Designing a minibinder against a DUF1491 family protein

This site on a DUF1491 family protein from Alphaproteobacteria poses a problem of mixed chemistry. Along one target helix and the neighbouring strands and loops, phenylalanines that favor burial sit beside arginines and backbone groups that need water or polar partners. A binder has to accommodate both.

Target sequence: MRMPRLTSRFFVSALVRQVFTAGSFAATTRKGAEEAGVVFVLVDRMDGTVDLYGPAPQAFMDTAADDRAFELLISQGAREDAQARLESEKRMDPDFWVVEIESKGGTDLLQVVDTGA

The starting minibinder has 66 residues and meets the site with an N-terminal loop and two helices.

Starting sequence: QNLFAGMTPEELIEFIKSDKKNFKEYIKRVKKSGKVSKRKLKRMEEEHEESDEEWDDAIEELKALL

Backbone model:
């Protein structure tokens, strides 16, 4: 019996629900491939900056034993920079999801790996 | 912090059932309290409706692995 790997659609829905129960706001602003679309999370820190998270590199996901770990790509940056990064990703792979979270001070609901950068 | 890390199919089924119930109850409480805007409440209710079938489908798929 293999351990189940939940769909991207299910993961995104679960994340949005957890953000709501923590008292913040979230929405899926881009729908991707339902089964295995890559997930990006854009966090509006409500102070004029955003954080952008993307999927963790595969090697780190194997080490963490989680299939939905994230890497912080932009920390407290301009929304325009995060949007440009997402437009760049769209050219390479148009089937990704975006969840946008509005949370003062950022979010701690994601498993974030340290890539040593 | 980890949403689903290290769960067996049985544990995941119980997590999904619990989350489904807790989110529904949370919506009822904020609706009575008036602590959230009508716009936010509507979004929460829509998310519940959209995910409810997905939650049920996930439970069915996990049960098939047992």
């Amino acid at each position: 019996m293999r351990m189940p790997r939940l769909t991207s659609r299910f993961f995104v829905s679960a994340l949005v629900r957890q953000v709501f129960t923590a008292g913040s706001f979230a929405a899926t602003t881009r729908k991707g491939a339902e089964e295995a679309g890559v997930v990006f999370v854009l966090v509006d820190r409500m102070d004029g900056t955003v954080d952008l998270y993307g999927p963790a590199p595969q090697a780190f996901m194997d080490t963490a034993a989680d299939d939905r770990a994230f890497e912080l790509l932009i920390s407290q940056g301009a929304r325009e920079d995060a949007q440009a990064r997402l437009e760049s990703e769209k050219r390479m792979d148009p089937d990704f999801w975006v969840v946008e979270i509005e949370s003062k001070g950022g979010t701690d609901l994601l498993q974030v790996v340290d890539t040593g950068a | 912090q980890n949403l689903f890390a290290g769960m067996t199919p049985e544990e995941l089924i119980e997590f999904i059932k619990s989350d489904k119930k807790n989110f529904k109850e949370y919506i009822k409480r904020v609706k009575k309290s008036g602590k959230v805007s009508k716009r936010k409440l509507k979004r929460m209710e829509e998310e519940h409706e959209e995910s409810d079938e997905e939650w049920d489908d996930a439970i069915e798929e996990l049960k098939a692995l047992l």

Every structure and binding effect described here is a computed prediction, not a measurement. Each trial makes one or more replacements in the best binder so far, called the parent.

1. Binder Glu54, in helix 2, hydrogen-bonds to target Thr7, lies against Arg9 and Phe10, and forms a salt bridge with Arg9. Would E54V strengthen the predicted grip on the target? Result: Yes, modelled binding strengthens, and E54V is carried forward. Val54 gives up both polar interactions but still touches target Arg9 and Phe10. A nonpolar group probably suits this spot beside an aromatic ring better than a carboxylate, which is costly to strip of water.

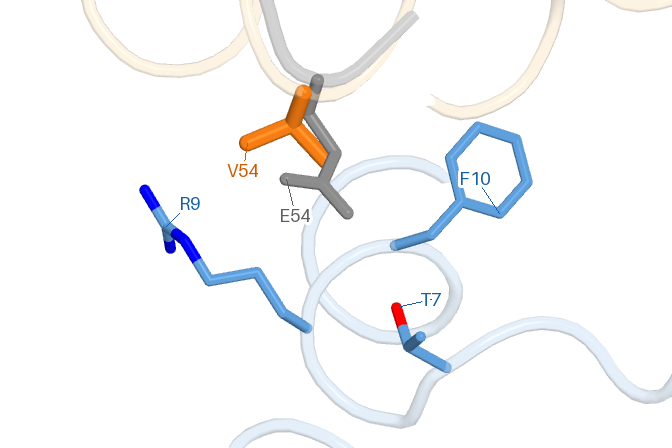
E54V is shown with the old side chain in gray, the new one in orange, and target Thr7, Arg9 and Phe10 in blue. Throughout, dashed lines are the polar contacts of just the one model drawn; some don't hold up in repeat predictions, and the text doesn't count them.

2. Binder Phe4, in the N-terminal loop, rests against target Leu6, Phe10 and Ala14. True or false: the F4L variant is predicted to bind less tightly than the parent. Result: False; computed binding is roughly equal, and the parent stays. Leu4 reaches only target Phe10, which suggests that the ring's wider contacts bring little net benefit.

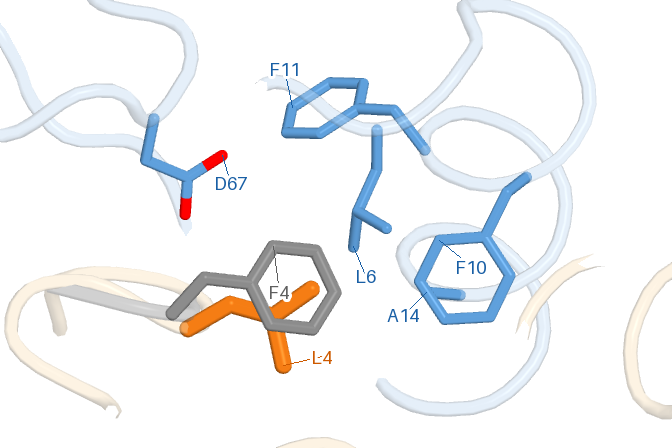
F4L is shown with target Leu6, Phe10, Phe11, Ala14 and Asp67.

3. In the same loop, binder Gln1 has no lasting target contact, while Phe4 touches target Leu6, Phe10 and Ala14. If Q1S/F4R were made, would you expect a stronger or weaker binder? Result: Stronger, by prediction, and both replacements are kept. Neither Ser1 nor Arg4 holds a steady contact with the target, so the contacts do not explain the gain. This trial cannot assign the credit to either replacement alone.

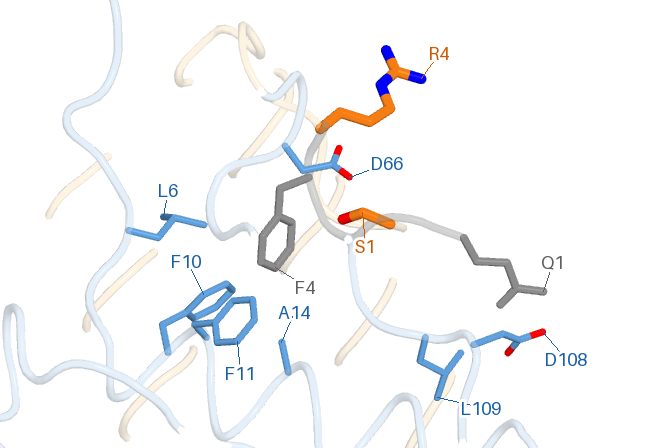
Q1S/F4R is shown with target residues including Leu6, Phe10, Phe11, Asp66 and Leu109.

4. Binder Arg43, in helix 2, lies across target Phe20 and Phe25. Is the R43N variant predicted to improve on the parent? Result: No, it is a large step backward in predicted binding and is dropped. Asn43 touches only target Phe25. Elsewhere, binder Phe23 loses target Thr21, while new contacts include binder Glu47 against target Phe20. Asparagine may fit poorly beside these rings and disturb its neighbours, though the contacts leave the cause uncertain.

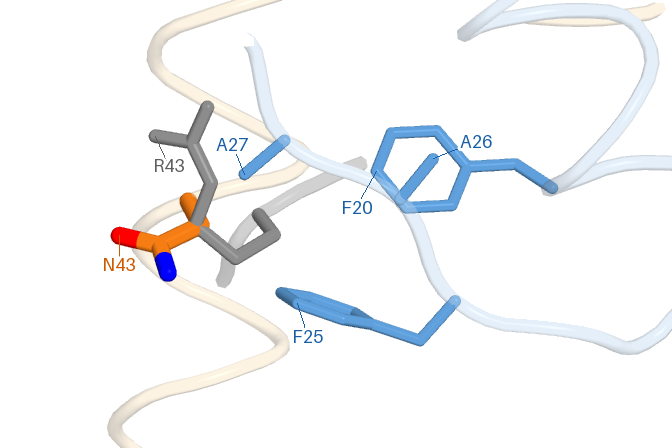
R43N is shown with target Phe20, Phe25, Ala26 and Ala27.

5. Binder Ala58, in helix 2, touches target Phe10. Does computed binding rise after A58Q? Result: Yes, it rises in the model, and this variant becomes the parent. Gln58 hydrogen-bonds to the backbone of target Arg5 and Thr7 and to the Thr7 side chain, while resting against Leu6 and Phe10. The binder shifts on the target: its Met7 backbone gains a hydrogen bond to target Arg5, its Glu61 nears the like-charged target Glu35, and its Asp19 loses a salt bridge to target Arg17. The likely benefit is that glutamine's amide, both a donor and an acceptor, can satisfy loop groups that a methyl cannot.

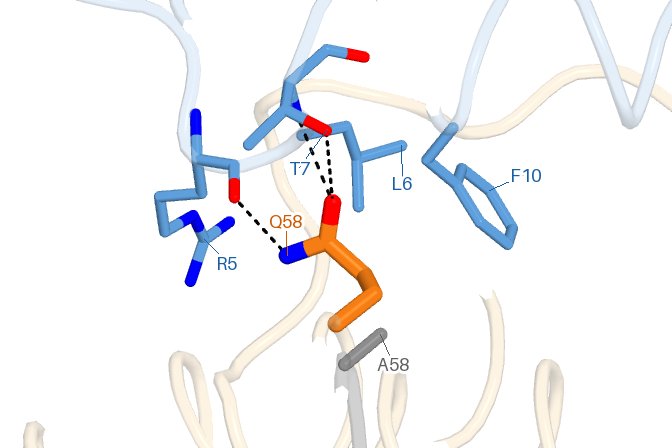
A58Q is shown with target Arg5, Leu6, Thr7 and Phe10.

6. Binder Lys40, in helix 2, runs along target Phe20 and Phe25 and hydrogen-bonds to the Gly23 backbone. Does K40T leave the predicted affinity intact? Result: Yes, modelled affinity is about the same, and the parent is retained. Thr40 contacts only target Phe20, so lysine's extra reach and hydrogen bond appear dispensable.

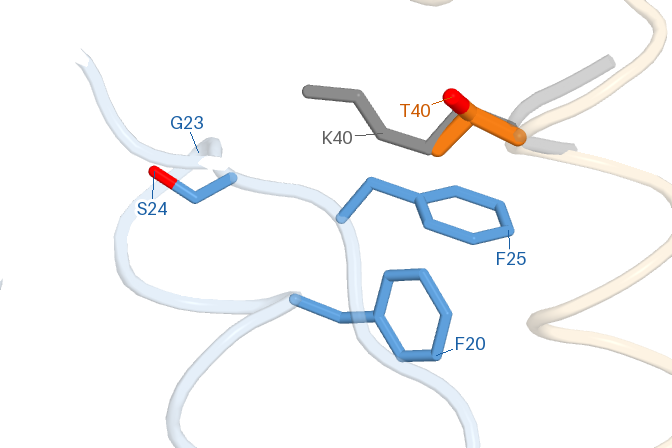
K40T is shown with target Phe20, Gly23, Ser24 and Phe25.

7. Binder Arg43 still spans target Phe20 and Phe25. Would R43I strengthen the modelled grip? Result: No, the predicted grip weakens greatly, and Arg43 stays. Ile43 touches only target Phe25. Binder Arg39 loses target Phe25 and its salt bridge to Glu102, which pairs with binder Lys40 instead, and binder Met7 loses its hydrogen bond. Isoleucine and asparagine both branch near the backbone, so shape may matter more here than polarity.

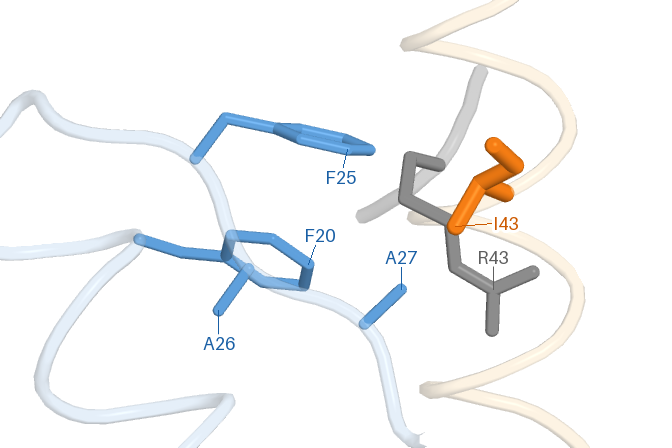
R43I is shown with target Phe20, Phe25, Ala26 and Ala27.

8. Binder Ala5, in the N-terminal loop, only grazes target Asp67. True or false: the A5G variant is expected to bind less tightly than the parent. Result: False; it is predicted to bind more tightly and is carried forward. Gly5 brushes target Ala64, Ala65 and Asp66. Salt bridges form from binder Asp19 to target Arg17 and from binder Glu53 to target Arg9. Binder Tyr26 gains target Phe20, while binder Trp55 loses target Phe10 and Ala14. Glycine's backbone freedom may help indirectly, letting the loop and helices settle differently.

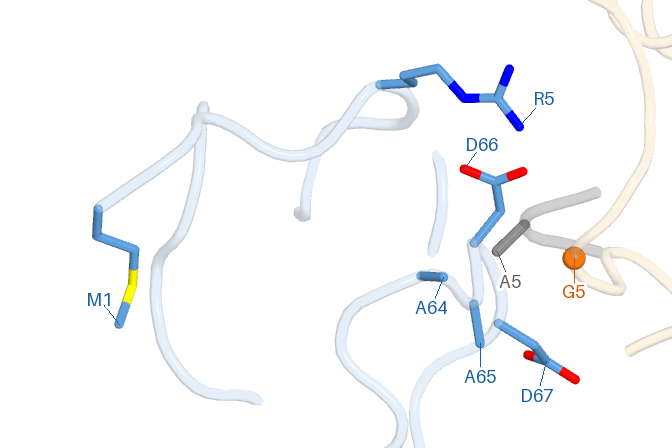
A5G is shown with target Met1, Arg5 and Ala64 through Asp67.

9. Binder Arg4, in the loop, makes only glancing contact with target Asp66, Asp67 and Gln111. If R4L were made, would you predict a stronger or weaker binder? Result: Much weaker in the model, so Arg4 stays. Leu4 settles against target Leu6 and Phe10, and the binder changes position, losing the contacts just gained by its Tyr26 and Glu53 while gaining others through Asn2 and Trp55. Because this replacement is made alone, it supports a role for Arg4 in trial 3. A hydrophobic residue here, whether leucine or phenylalanine, may draw the loop into a less favorable arrangement, whereas arginine can stay hydrated near the target's aspartates.

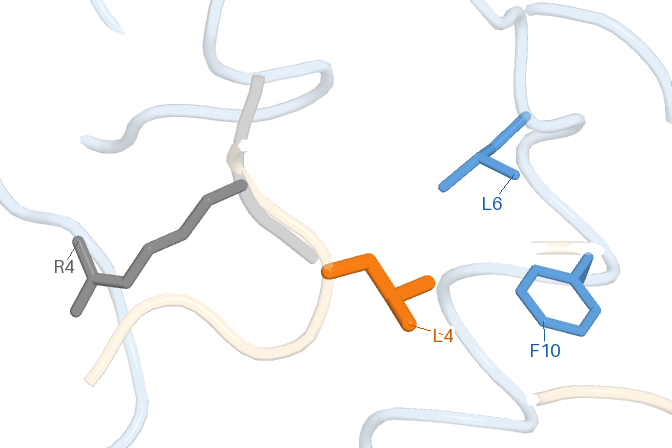
R4L is shown with target Leu6 and Phe10, with the old binder laid onto the new pose.

10. Binder Asn2, also in the loop, has no persistent target partner. Is the N2P variant predicted to be an improvement on the parent? Result: No, it is a step backward in computed binding and is set aside. Pro2 skims target Gln18. Binder Leu3 and Trp55 gain nonpolar contacts, but binder Glu53 and Asp57 lose salt bridges to target Arg9, and binder Ser51 loses a hydrogen bond to target Ser13. Proline's rigid backbone may constrain the loop in a way that alters how helix 2 sits.

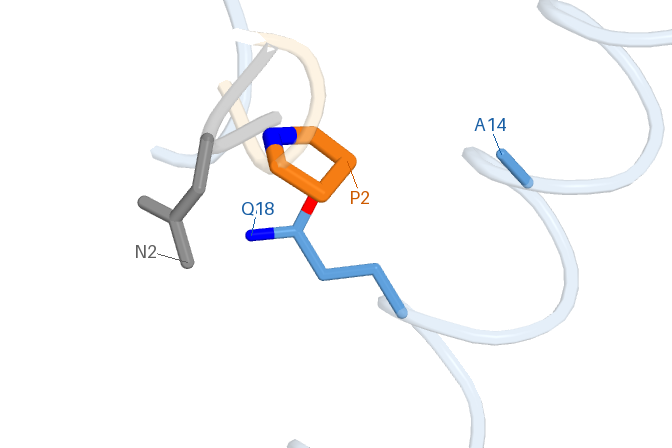
N2P is shown with target Ala14 and Gln18.

11. Binder Trp55, in helix 2, now leans only on target Arg17. Does predicted binding rise after W55Y? Result: Yes, computed binding rises, and W55Y joins the parent. Tyr55 contacts target Phe10, Ala14 and Arg17. The smaller ring probably fits better against the target helix, enough to offset the loss of binder Asp19's salt bridge to target Arg17 and of hydrogen bonds from binder Glu47 and Ser51 to target Ser13.

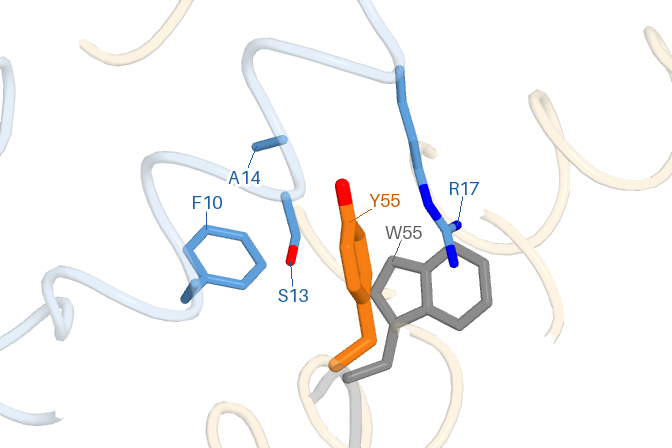
W55Y is shown with target Phe10, Ser13, Ala14 and Arg17.

12. Binder Lys40 still touches target Phe20 and Phe25 and bonds to the Gly23 backbone. Does K40R leave the computed affinity intact? Result: Yes, predicted affinity is roughly unchanged, and the parent stays. Arg40 hydrogen-bonds to the backbone of target Phe20 and Ser24 and lies against Phe20 and Gly23, while binder Asp52 gains a salt bridge to target Arg17. Together with K40T, this suggests a position where quite different contacts serve about equally well.

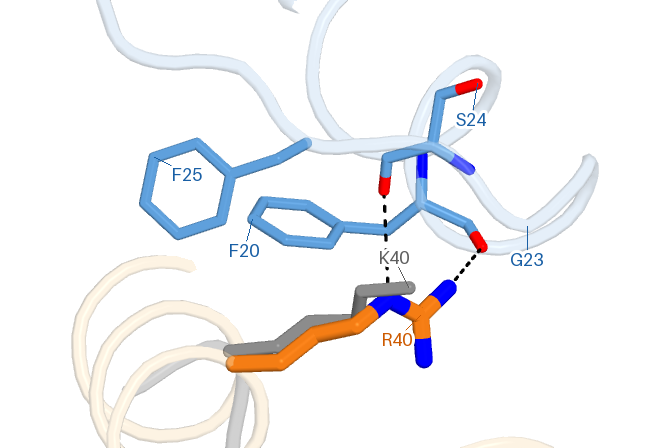
K40R is shown with target Phe20, Gly23, Ser24 and Phe25.

13. Binder Phe23, in helix 1, nestles against target Arg17, Phe20 and Thr21, while binder His48, in helix 2, just reaches target Arg17. Would F23P/H48P strengthen the predicted grip? Result: No, modelled binding is far weaker, and the pair is discarded. The variant cannot be placed reliably on the target, so its contacts are unknown. Proline lacks the backbone NH that helical hydrogen bonding needs, so both helices may be distorted, and an aromatic side chain is lost as well. Neither replacement can be blamed alone.

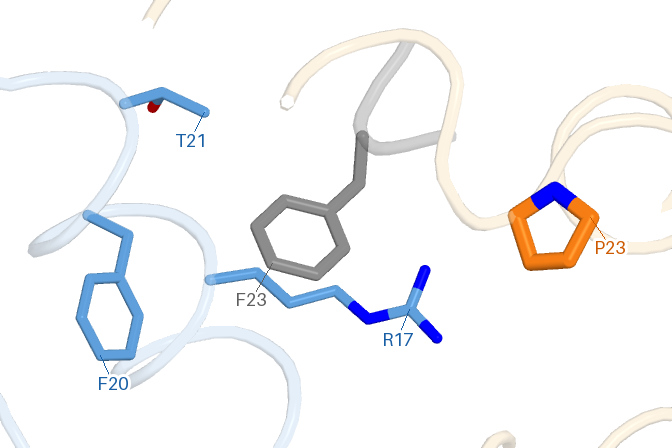
F23P is shown with target Arg17, Phe20 and Thr21, with the variant laid onto the earlier design's pose.

14. Binder Arg43 continues to cover target Phe20 and Phe25. True or false: the R43G variant is predicted to bind less tightly than the parent. Result: False; modelled binding is roughly equal, and the parent is kept. Gly43 scarcely reaches either ring, and binder Lys40 also loses contact with both. Arginine therefore seems inessential, and the earlier penalties may reflect the shapes that asparagine and isoleucine introduce. That inference is tentative, since each was tried in a different parent.

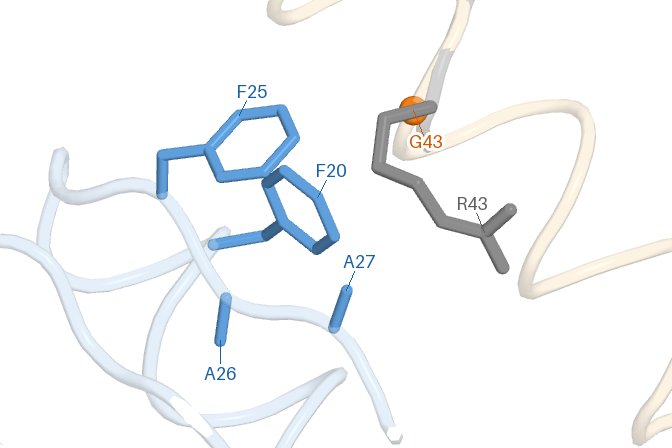
R43G is shown with target Phe20, Phe25, Ala26 and Ala27.

15. Binder Glu50, in helix 2, makes no sustained contact with the target. If E50L were made, would you expect a stronger or weaker binder? Result: Neither; predicted binding is comparable, and Glu50 stays. Leu50 likewise finds no steady partner. A few contacts change elsewhere, but this side chain probably lies too far from the target for its chemistry to matter much.

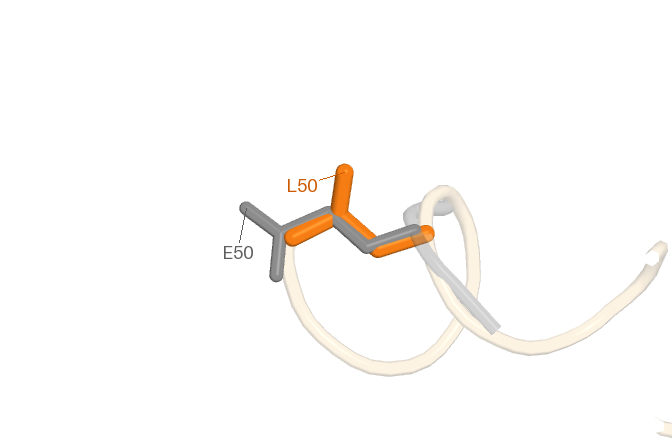
E50L is shown with no target residue close enough to be drawn.

16. Binder Ile16, in helix 1, touches target Phe10. Does I16V leave the modelled affinity intact? Result: Yes, predicted affinity holds about level, and the parent is unchanged. Val16 still reaches target Phe10, so the extra carbon appears unnecessary. Elsewhere, binder Leu12 and Leu62 gain contacts while binder Ser1 loses several, with no evident net effect.

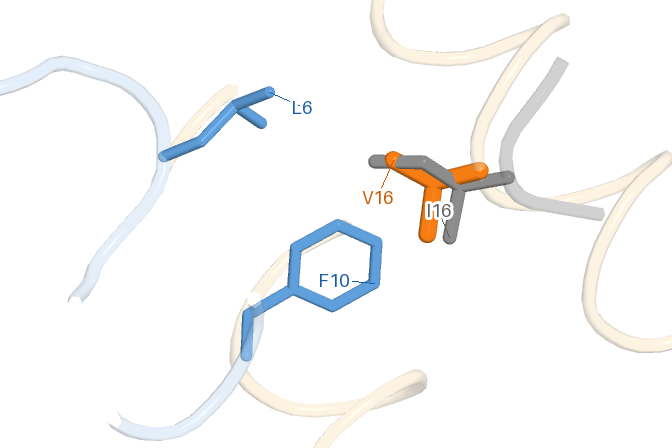
I16V is shown with target Leu6 and Phe10.

The best design overall is the parent established in trial 11. It carries Q1S/F4R/A5G/E54V/W55Y/A58Q, has a confidently modelled interface, and is predicted to bind far better than the starting design.

Final sequence: SNLRGGMTPEELIEFIKSDKKNFKEYIKRVKKSGKVSKRKLKRMEEEHEESDEVYDDQIEELKALL

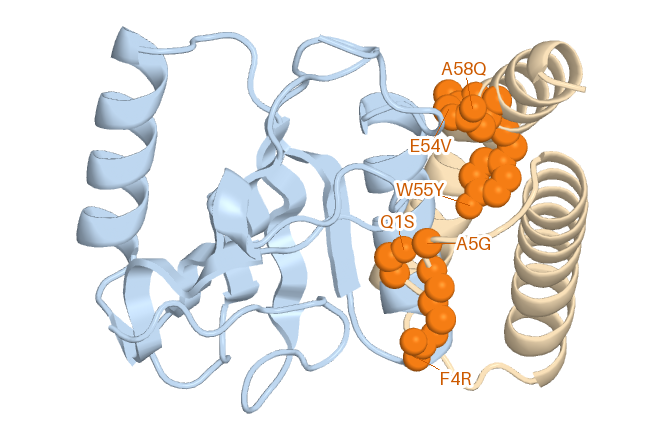
The final complex is shown with the target in pale blue, the binder in pale orange, and side chains that differ from the start as orange spheres.

The predictions favor a binder that surrounds target Phe10 with well-fitting, uncharged side chains from helix 2: a small nonpolar valine at 54, tyrosine over tryptophan at 55, and a glutamine at 58 that also bonds to the backbone of target Arg5 and Thr7. Binder Leu3 and either isoleucine or valine at 16 complete this patch. A second patch, around target Phe20 and Phe25, is covered by binder Phe23, Tyr26, Arg39, Lys40, Arg43 and Met44, of which only 40 and 43 are tested singly. Position 40 accepts lysine, threonine or arginine, and position 43 accepts arginine or glycine. In the binder's loop, the predictions favor arginine at 4 and a flexible glycine at 5, although neither makes much direct contact.

They disfavor leucine in place of binder Arg4, asparagine or isoleucine at 43, proline at 2, and the paired helical prolines at 23 and 48. Salt bridges are an unreliable guide on this target, since several predicted gains come with the loss of one.